The target is a peptidase inhibitor family I36 protein from Streptomyces.

Target sequence: MIRRRIACLALLTSAVTATGMATASAAPGDTMNMCGSQLTPAGYVDTQWWNSWSCGSGTFNPNMKQIKQLTGYPVGTEVNACASTWPPAGWTITRSYYSGACRYSAVPSFDPNSWTLRRTS

Starting binder sequence: QESEREREYNRRRLENLAEEIEYYEELLKAFDASGGSGSGSSSSSSSSSMYRLIAKSYSQEKKMFKALAKENPPSPKIARLLRRLRSSA

Co-folded model of the target and the binder:
Amino acid sequence: MIRRRIACLALLTSAVTATGMATASAAPGDTMNMCGSQLTPAGYVDTQWWNSWSCGSGTFNPNMKQIKQLTGYPVGTEVNACASTWPPAGWTITRSYYSGACRYSAVPSFDPNSWTLRRTS
Amino acid sequence: QESEREREYNRRRLENLAEEIEYYEELLKAFDASGGSGSGSSSSSSSSSMYRLIAKSYSQEKKMFKALAKENPPSPKIARLLRRLRSSA
């Protein structure tokens, strides 16, 4: 497809712009925040949950999440994530544990809520 | 199959959200039974404020549940809950 060859050229221009300020979408490990009522985009995982009134004033439920882009990490990379969304293709859950950063449930619990993910392909 | 594991995970996630919704409904019933679902008489104070916080948080949890349910075929239990939540607006 023409897009693959344009993507190669865009990679060159993205590498140039990646040294600039407009690189948010192409770098592995980039994070952003979004309200929890929206589904996490493909290629991302959730890494933290909290309450923010920008997602609902006068609330206390975990309603905001930080998401991290996993696209572009090499095989063998490990990332810790919340168990609130299924991992991207090529990533394997290697551990399950509790983290206070991942209290995405409104019901108080110390049940496991986090994963270590490893890119295996 | 990996897509089958993802669907099973999302189904379980929906069930967990359903339990959280029921948790909020029990809290609201408890505050309603004490006579202060809107500020009634006694303490337009902490009881009233807590009821509003719970009600708004419940609304947020319903949004999260509906968003995930829209992308995943629900079990019969989840389908019944969805119908109930839609009719109550």
């Amino acid at each position: 497809m023409i897009r693959r060859r344009i993507a190669c050229l865009a990679l060159l221009t993205s590498a140039v712009t990646a040294t600039g300020m407009a690189t948010a979408s192409a770098a592995p490990g980039d994070t952003m925040n979004m309200c929890g009522s929206q589904l996490t985009p493909a290629g991302y995982v959730d890494t933290q949950w909290w309450n923010s009134w920008s997602c609902g004033s006068g609330t206390f439920n975990p309603n905001m999440k930080q998401i991290k882009q996993l696209t572009g990490y090499p095989v063998g990379t490990e990332v810790n994530a919340c168990a609130s969304t299924w991992p991207p293709a090529g990533w394997t859950i290697t551990r399950s544990y509790y983290s206070g950063a991942c209290r995405y449930s409104a019901v108080p619990s110390f049940d496991p809520n986090s994963w270590t993910l490893r890119r295996t392909s | 199959q990996e897509s089958e594991r993802e669907r099973e995970y999302n189904r379980r996630r929906l069930e967990n959200l359903a339990e959280e919704i029921e948790y909020y409904e029990e809290l609201l019933k408890a505050f309603d039974a004490s006579g202060g679902s809107g500020s009634g008489s006694s303490s337009s104070s902490s009881s009233s404020s807590m009821y509003r916080l719970i009600a708004k948080s419940y609304s947020q949890e319903k949004k999260m549940f509906k968003a995930l349910a829209k992308e995943n075929p629900p079990s019969p239990k989840i389908a019944r809950l969805l119908r109930r939540l839609r009719s109550s607006a």

All structures and effects described here are computed predictions, not measurements, and real binding may differ.

Q: Is E4P+K56N predicted to be deleterious to binding?

A: No, it is predicted to be advantageous. On the binder's second helix, Lys56 rests against the target's loop residue Gly58, whereas Asn56 hydrogen bonds to its backbone. Glycine offers no side chain to grip, so a short amide that reaches the backbone plausibly suits it. Position 4, on the first helix, makes no lasting contact either way, and the binder's Glu61 stops packing against the target's Asn61. Neither substitution is tested alone, and both carry forward as the new reference.

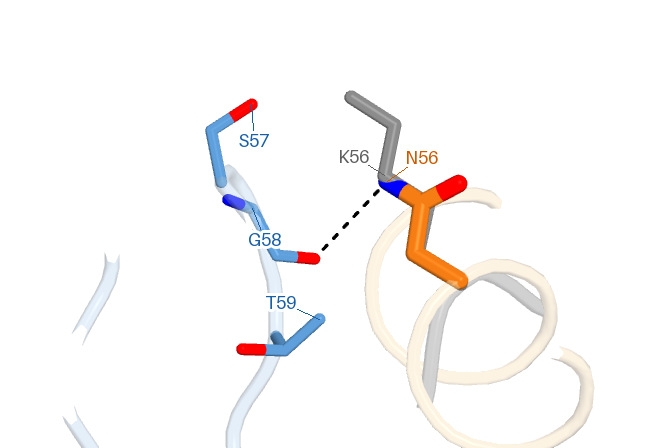
K56N beside the target's Ser57, Gly58 and Thr59, with the old side chain in gray, the new one in orange and target residues in blue. Each close-up shows one of several predicted models, with close polar atoms joined by dashes; the text goes by what most predictions agree on, which may be fewer bonds.

Q: Does E6I+L53I weaken the modelled interaction?

A: Yes, greatly, and the binder no longer has a reliable predicted position. In the reference, the binder's Glu6 lies against the target's Trp86, and its Leu53 covers the target's Gly58, Thr59 and Phe60. Isoleucine branches close to the backbone, which may fit these spots poorly, though either substitution could be responsible.

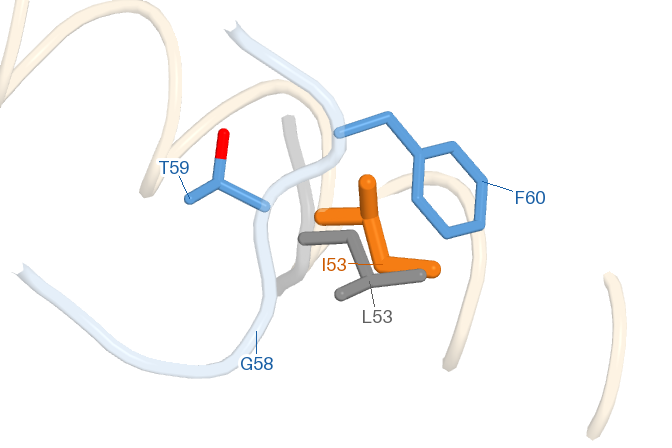
L53I with the target's Gly58, Thr59 and Phe60.

Q: Does K63L+A67K improve the predicted fit at the interface?

A: No, predicted binding gets much worse. On the second helix, Lys63 only grazes the target's Ser37, and Ala67 brushes its Ser37 and Leu39. Neither replacement keeps a stable contact, while the binder's Glu61 regains its packing on the target's Asn61. These small contact changes do not explain so large a loss.

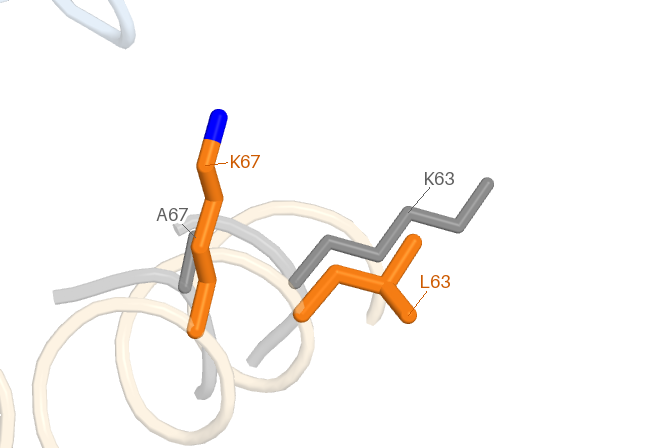
K63L and A67K, with the old binder overlaid on the new pose and no target residue near enough to draw.

Q: Is R13Q+L68D predicted to be better, worse or a tie?

A: Far worse, with no dependable pose. The binder's Arg13 normally lies against the target's Tyr104, and its Leu68 meets the target's Leu39. Glutamine may be too short to cover the ring, and aspartate brings a charge to a hydrophobic contact, so both are suspects.

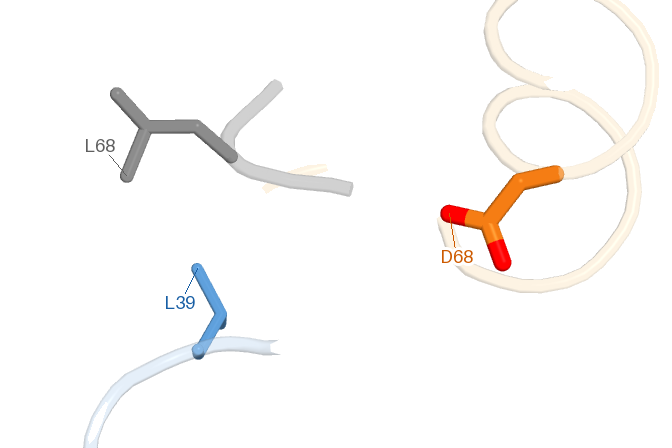
L68D overlaid on the reference pose, next to the target's Leu39.

Q: What does E20P+Q60S do to predicted affinity?

A: It lowers it sharply, and the model cannot place the binder with confidence. In the reference, Glu20 on the first helix hydrogen bonds to the target's Ser105 and Ala106 backbone and packs against its Ser105 and Val107. Gln60 on the second helix bonds to the target's Cys55 backbone and Asn63. Proline lacks the carboxylate and tends to kink a helix, while serine probably cannot reach glutamine's partners.

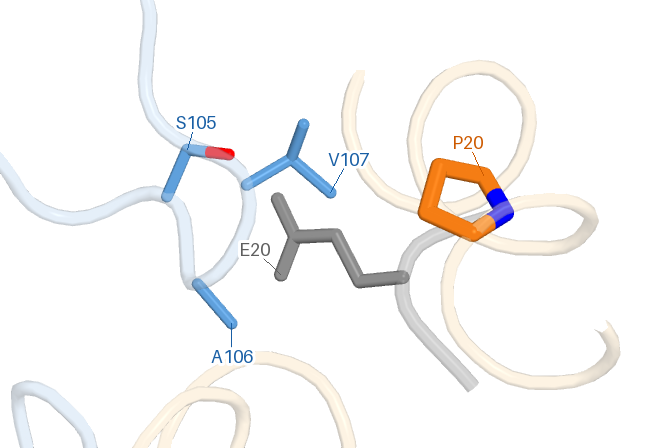
E20P overlaid on the reference pose, with the target's Ser105, Ala106 and Val107.

Q: Would R5A+S57W be expected to loosen the binder's grip?

A: Yes, the expected loss is large, and no convincing pose emerges. The binder's Arg5 leans on the target's Trp86, a contact alanine is probably too short to keep. The binder's Ser57 tucks against the target's Phe60 and Asn61 and hydrogen bonds to that Phe60 backbone. Tryptophan lacks the hydroxyl and likely overfills such close quarters.

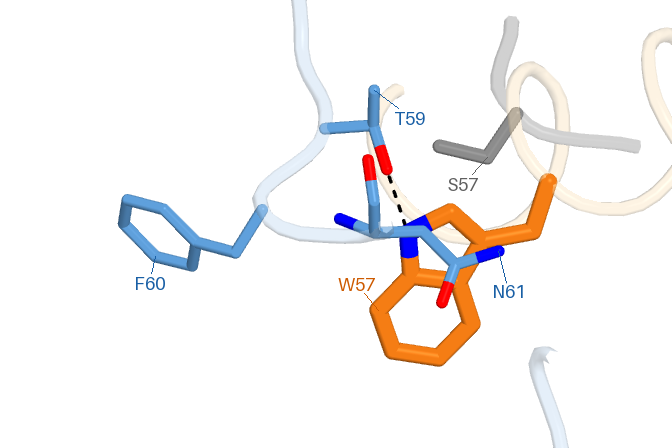
S57W among the target's Thr59, Phe60 and Asn61.

Q: Is R13Y+R52Y deleterious in the prediction?

A: Yes, severely. The binder's Tyr13 keeps arginine's contact with the target's Tyr104 and adds its Trp49, while position 52 only skims the target's Gly58 before and after. The pose shifts, however. The binder's Asn10, Arg12 and Gln60 find new contacts, but its Glu6 leaves the target's Trp86, and its Tyr9 loses hydrogen bonds to the target's Ala83 and Thr85 backbone. The extra aromatic packing may come at the cost of seating the first helix.

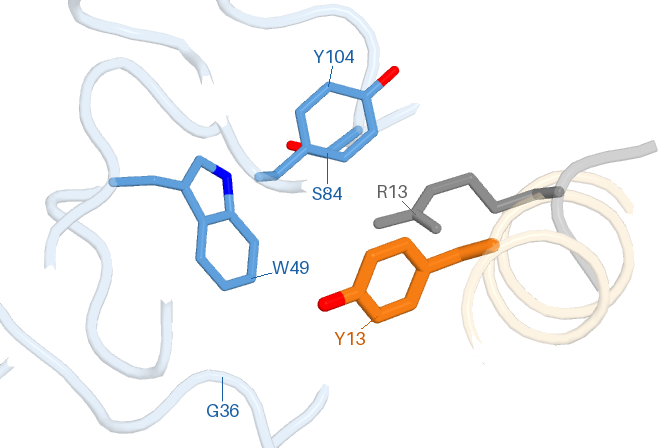
R13Y with the target's Trp49, Ser84 and Tyr104.

Q: Does Y23W+Q60R weaken the computed interaction?

A: Yes, by a wide margin, leaving the pose uncertain. The binder's Tyr23 sits against the target's Val107, where tryptophan may be too bulky. Arginine at binder position 60 can donate hydrogen bonds, but it is longer than glutamine and charged, so it may not fit between the target's Cys55 and Asn63.

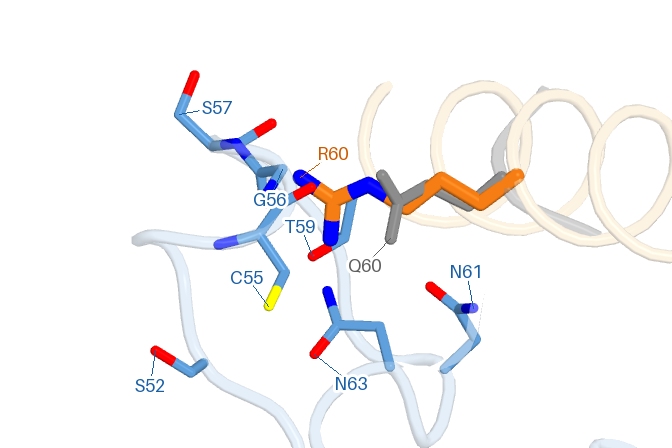
Q60R overlaid on the reference pose, near the target's Cys55, Asn61 and Asn63.

Q: Does R13F+E20S improve complementarity in the model?

A: No, modelled binding worsens. The binder's Phe13 packs against the target's Trp49 and Ser84 as well as Tyr104. Its Ser20 keeps the hydrogen bond to the target's Ala106 backbone but gives up glutamate's hold on Ser105 and Val107. The binder's Asn16 steps in at the target's Tyr104 and Ser105, and its Tyr23 reaches the target's Ala106, apparently without making up the difference. Once more, a ring at position 13 adds contacts in a candidate that fares worse.

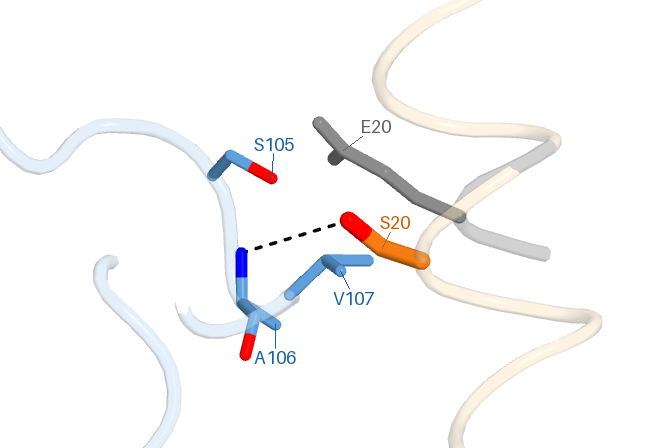
E20S alongside the target's Ser105, Ala106 and Val107.

Q: Better, worse or tie: what is the prediction for L53S+M64S?

A: Much worse. The binder's Ser53 touches only the target's Phe60, where leucine also covers Gly58 and Thr59, and its Ser64 loses methionine's packing on the target's Gly36 and Ser37. As the pose moves, the binder's Tyr24 trades the target's Phe60 for a hydrogen bond to Asn61. The binder's Ser57 stops packing on that asparagine, and its Gln60 releases the target's Cys55 backbone. The two larger hydrophobic side chains seem to help brace the second helix.

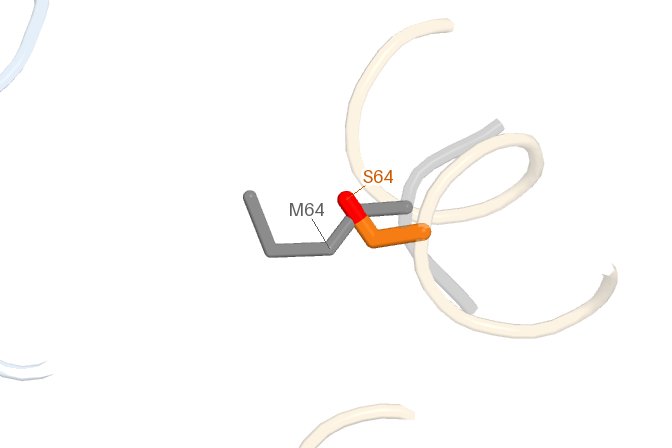
M64S, with the old binder overlaid on the new pose and no target residue within drawing range.

Q: How does Y9I+E71M affect expected affinity?

A: Expected affinity drops steeply, and no trustworthy pose remains. The binder's Tyr9 packs against the target's Thr85, Trp86 and Trp115 and hydrogen bonds to the backbone from Ala83 to Thr85. Isoleucine has neither its flat ring nor its reach. Methionine seems a reasonable replacement for the binder's Glu71 beside the target's Leu39, so position 9 is the likelier cause, though this is not isolated.

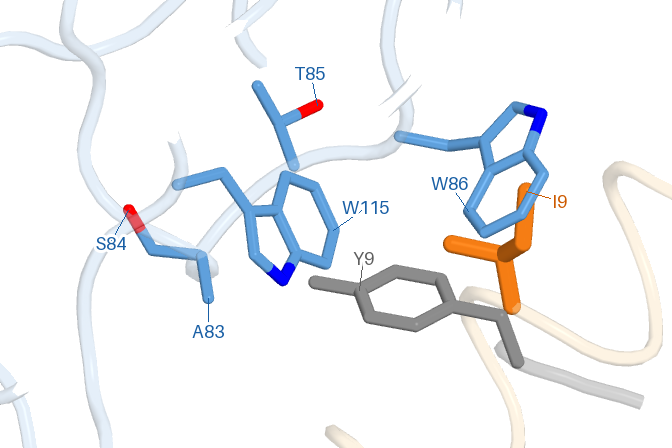
Y9I overlaid on the reference pose, with the target's Ala83, Ser84, Thr85, Trp86 and Trp115.

Q: If Y24R+Q60K were made, would it be predicted to lose grip?

A: Yes, a great deal, and the model finds no settled placement. The binder's Tyr24 packs against the target's Phe60 and Ala106, a nonpolar patch that probably disfavors arginine's charge. Lysine at binder position 60 likewise swaps a neutral amide, which both donates and accepts hydrogen bonds, for a charged donor.

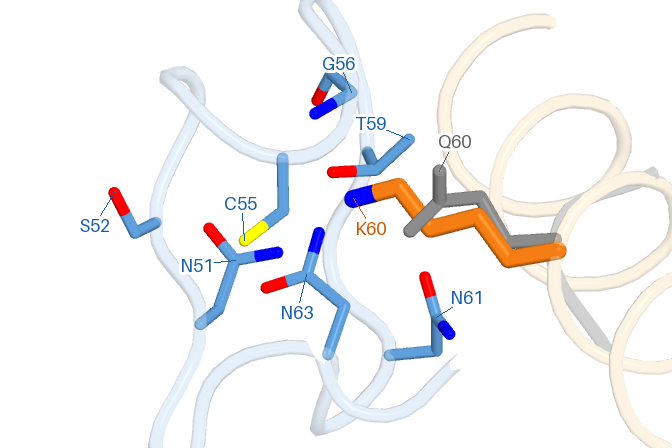
Q60K overlaid on the reference pose, near the target's Cys55, Asn61 and Asn63.

Q: Is Q60L+M64V expected to harm binding?

A: Yes, the predicted harm is large, and the pose is again unreliable. Leucine is near glutamine in size but cannot make its hydrogen bonds to the target's Cys55 and Asn63. Valine may fall short of the target's Gly36 and Ser37, which the binder's Met64 reaches. Serine, arginine, lysine and leucine at position 60 all accompany a lost pose, which points to glutamine mattering, although each comes with a second substitution.

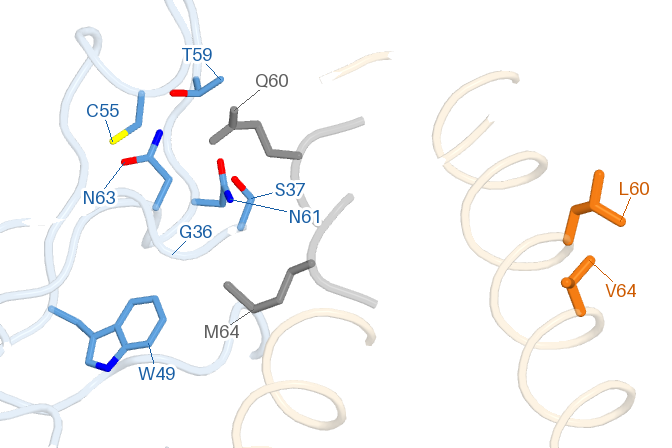
Q60L and M64V overlaid on the reference pose, with the target's Gly36, Ser37, Cys55 and Asn63.

Q: Does Y9F+Y24F weaken the predicted interaction?

A: No, the predicted interaction tightens. The binder's Phe9 gives up tyrosine's hydrogen bonds to the target backbone, but keeps the packing on Thr85, Trp86 and Trp115 and extends it to Ala83 and Ser84. Its Phe24 meets the target's Phe60 and Ala106 just as tyrosine does, and its Glu61 packs on the target's Asn61 again. The rings appear to matter more than the hydroxyls, perhaps because burying a hydroxyl means stripping away its water. The pair shares the credit and joins the reference.

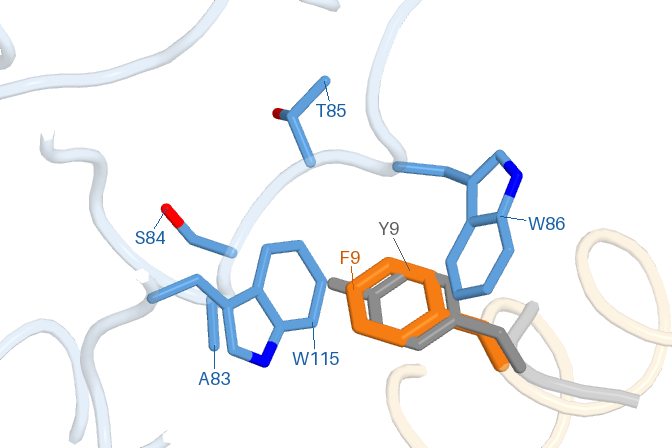
Y9F with the target's Ala83, Ser84, Thr85, Trp86 and Trp115.

Q: Does L27M+S48R improve the modelled complementarity?

A: No, predicted binding is essentially unchanged. Neither position 27 on the first helix nor position 48 on the second holds a consistent contact with the target, before or after, which probably explains the indifference. The reference stays as it is.

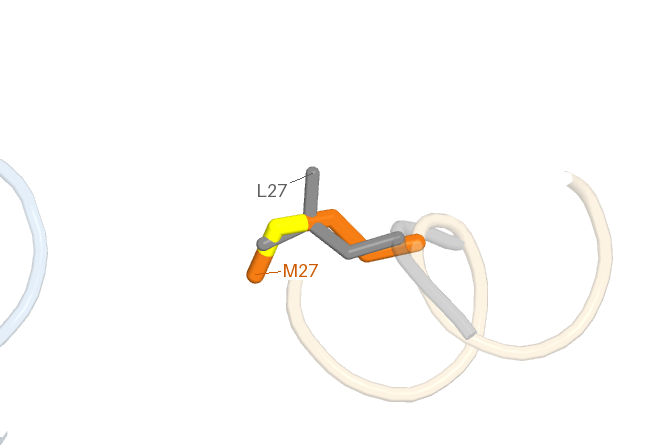
L27M, with no target residue close enough to show.

Q: Does M50F+M64L come out better, worse or tied in the prediction?

A: About tied. Binder position 50 has no persistent contact with either side chain. The binder's Leu64 keeps the target's Ser37 but loses methionine's reach to Gly36 and Asn63, and its Leu53 slips off the target's Phe60. Meanwhile its Gln60 gains packing on the target's Thr59 and Asn63 and a hydrogen bond to Asn61, which may compensate. Neither substitution is kept.

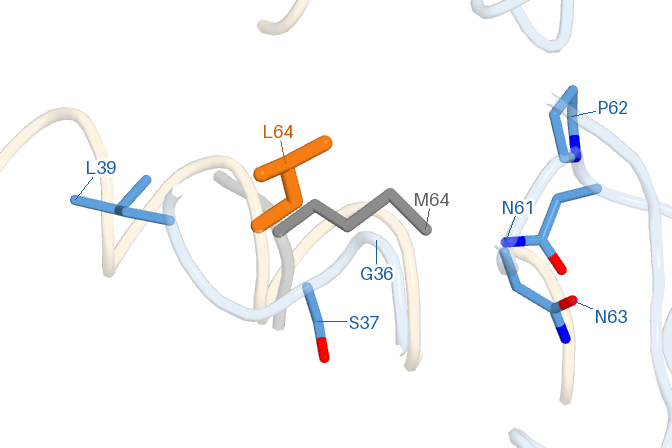
M64L near the target's Gly36, Ser37, Leu39 and Asn63.

Q: What does R5E+M64L do to computed affinity?

A: It lowers the computed affinity. The binder's Glu5 still touches the target's Trp86, and its Leu64 again keeps only the target's Ser37. The binder's Ser57 exchanges packing on the target's Phe60 and Asn61 for hydrogen bonds to Thr59 and Asn61. Its Gln60 gains a bond to the target's Gly56 backbone, and its Glu61 stops packing on the target's Asn61. Since M64L is tolerated alongside M50F, suspicion falls on R5E, as a negative charge suits a tryptophan face less well than arginine does.

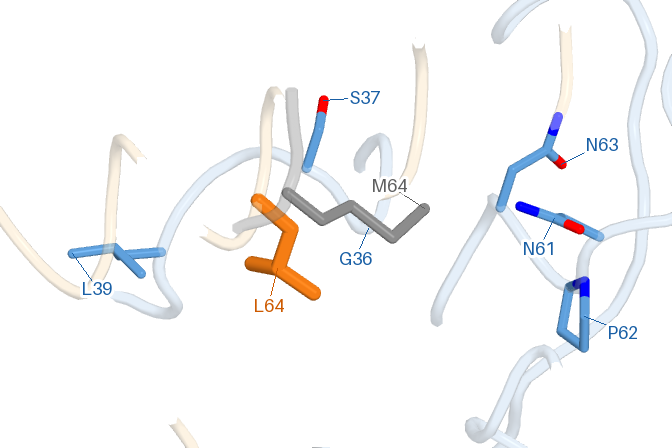
M64L with the target's Gly36, Ser37, Asn61 and Asn63.

The best design overall carries E4P+Y9F+Y24F+K56N. It is predicted to bind better than the starting binder, with a confidently modelled interface.

Final binder sequence: QESPREREFNRRRLENLAEEIEYFEELLKAFDASGGSGSGSSSSSSSSSMYRLIANSYSQEKKMFKALAKENPPSPKIARLLRRLRSSA

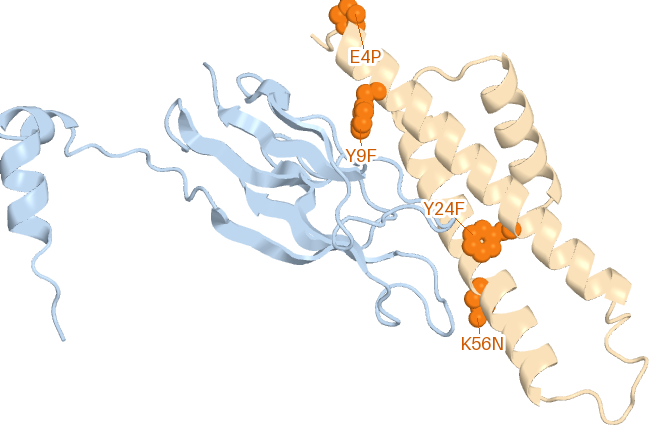
The whole final complex, with the target in pale blue, the binder in pale orange and the side chains that differ from the start as orange spheres.

The predictions favor two helices laid across a surface made mostly of loops. On the binder's first helix, they favor phenylalanine at position 9 against the target's Trp86 and Trp115, and at position 24 against its Phe60 and Ala106. Around those rings, the binder's Arg5 and Glu6 flank the target's Trp86, its Arg13 covers the target's Tyr104, and its Glu20 and Tyr23 hold the target's Ser105 to Val107 loop.

On the second helix, the predictions favor neutral polar side chains sized to reach the target's backbone: the binder's Asn56, Ser57 and Gln60, bonding to the target's Gly58, Phe60 and Cys55, respectively. Hydrophobic support comes from leucine at position 53 and methionine, or possibly leucine, at 64.

Because substitutions come in pairs, the warnings are inferences. The predictions argue against bulk at binder position 57, any tested replacement for Gln60, proline at 20, small side chains at 53 and 64, and charge at 24 or 68. Extra contacts alone do not signal a better design, as the rings at position 13 show.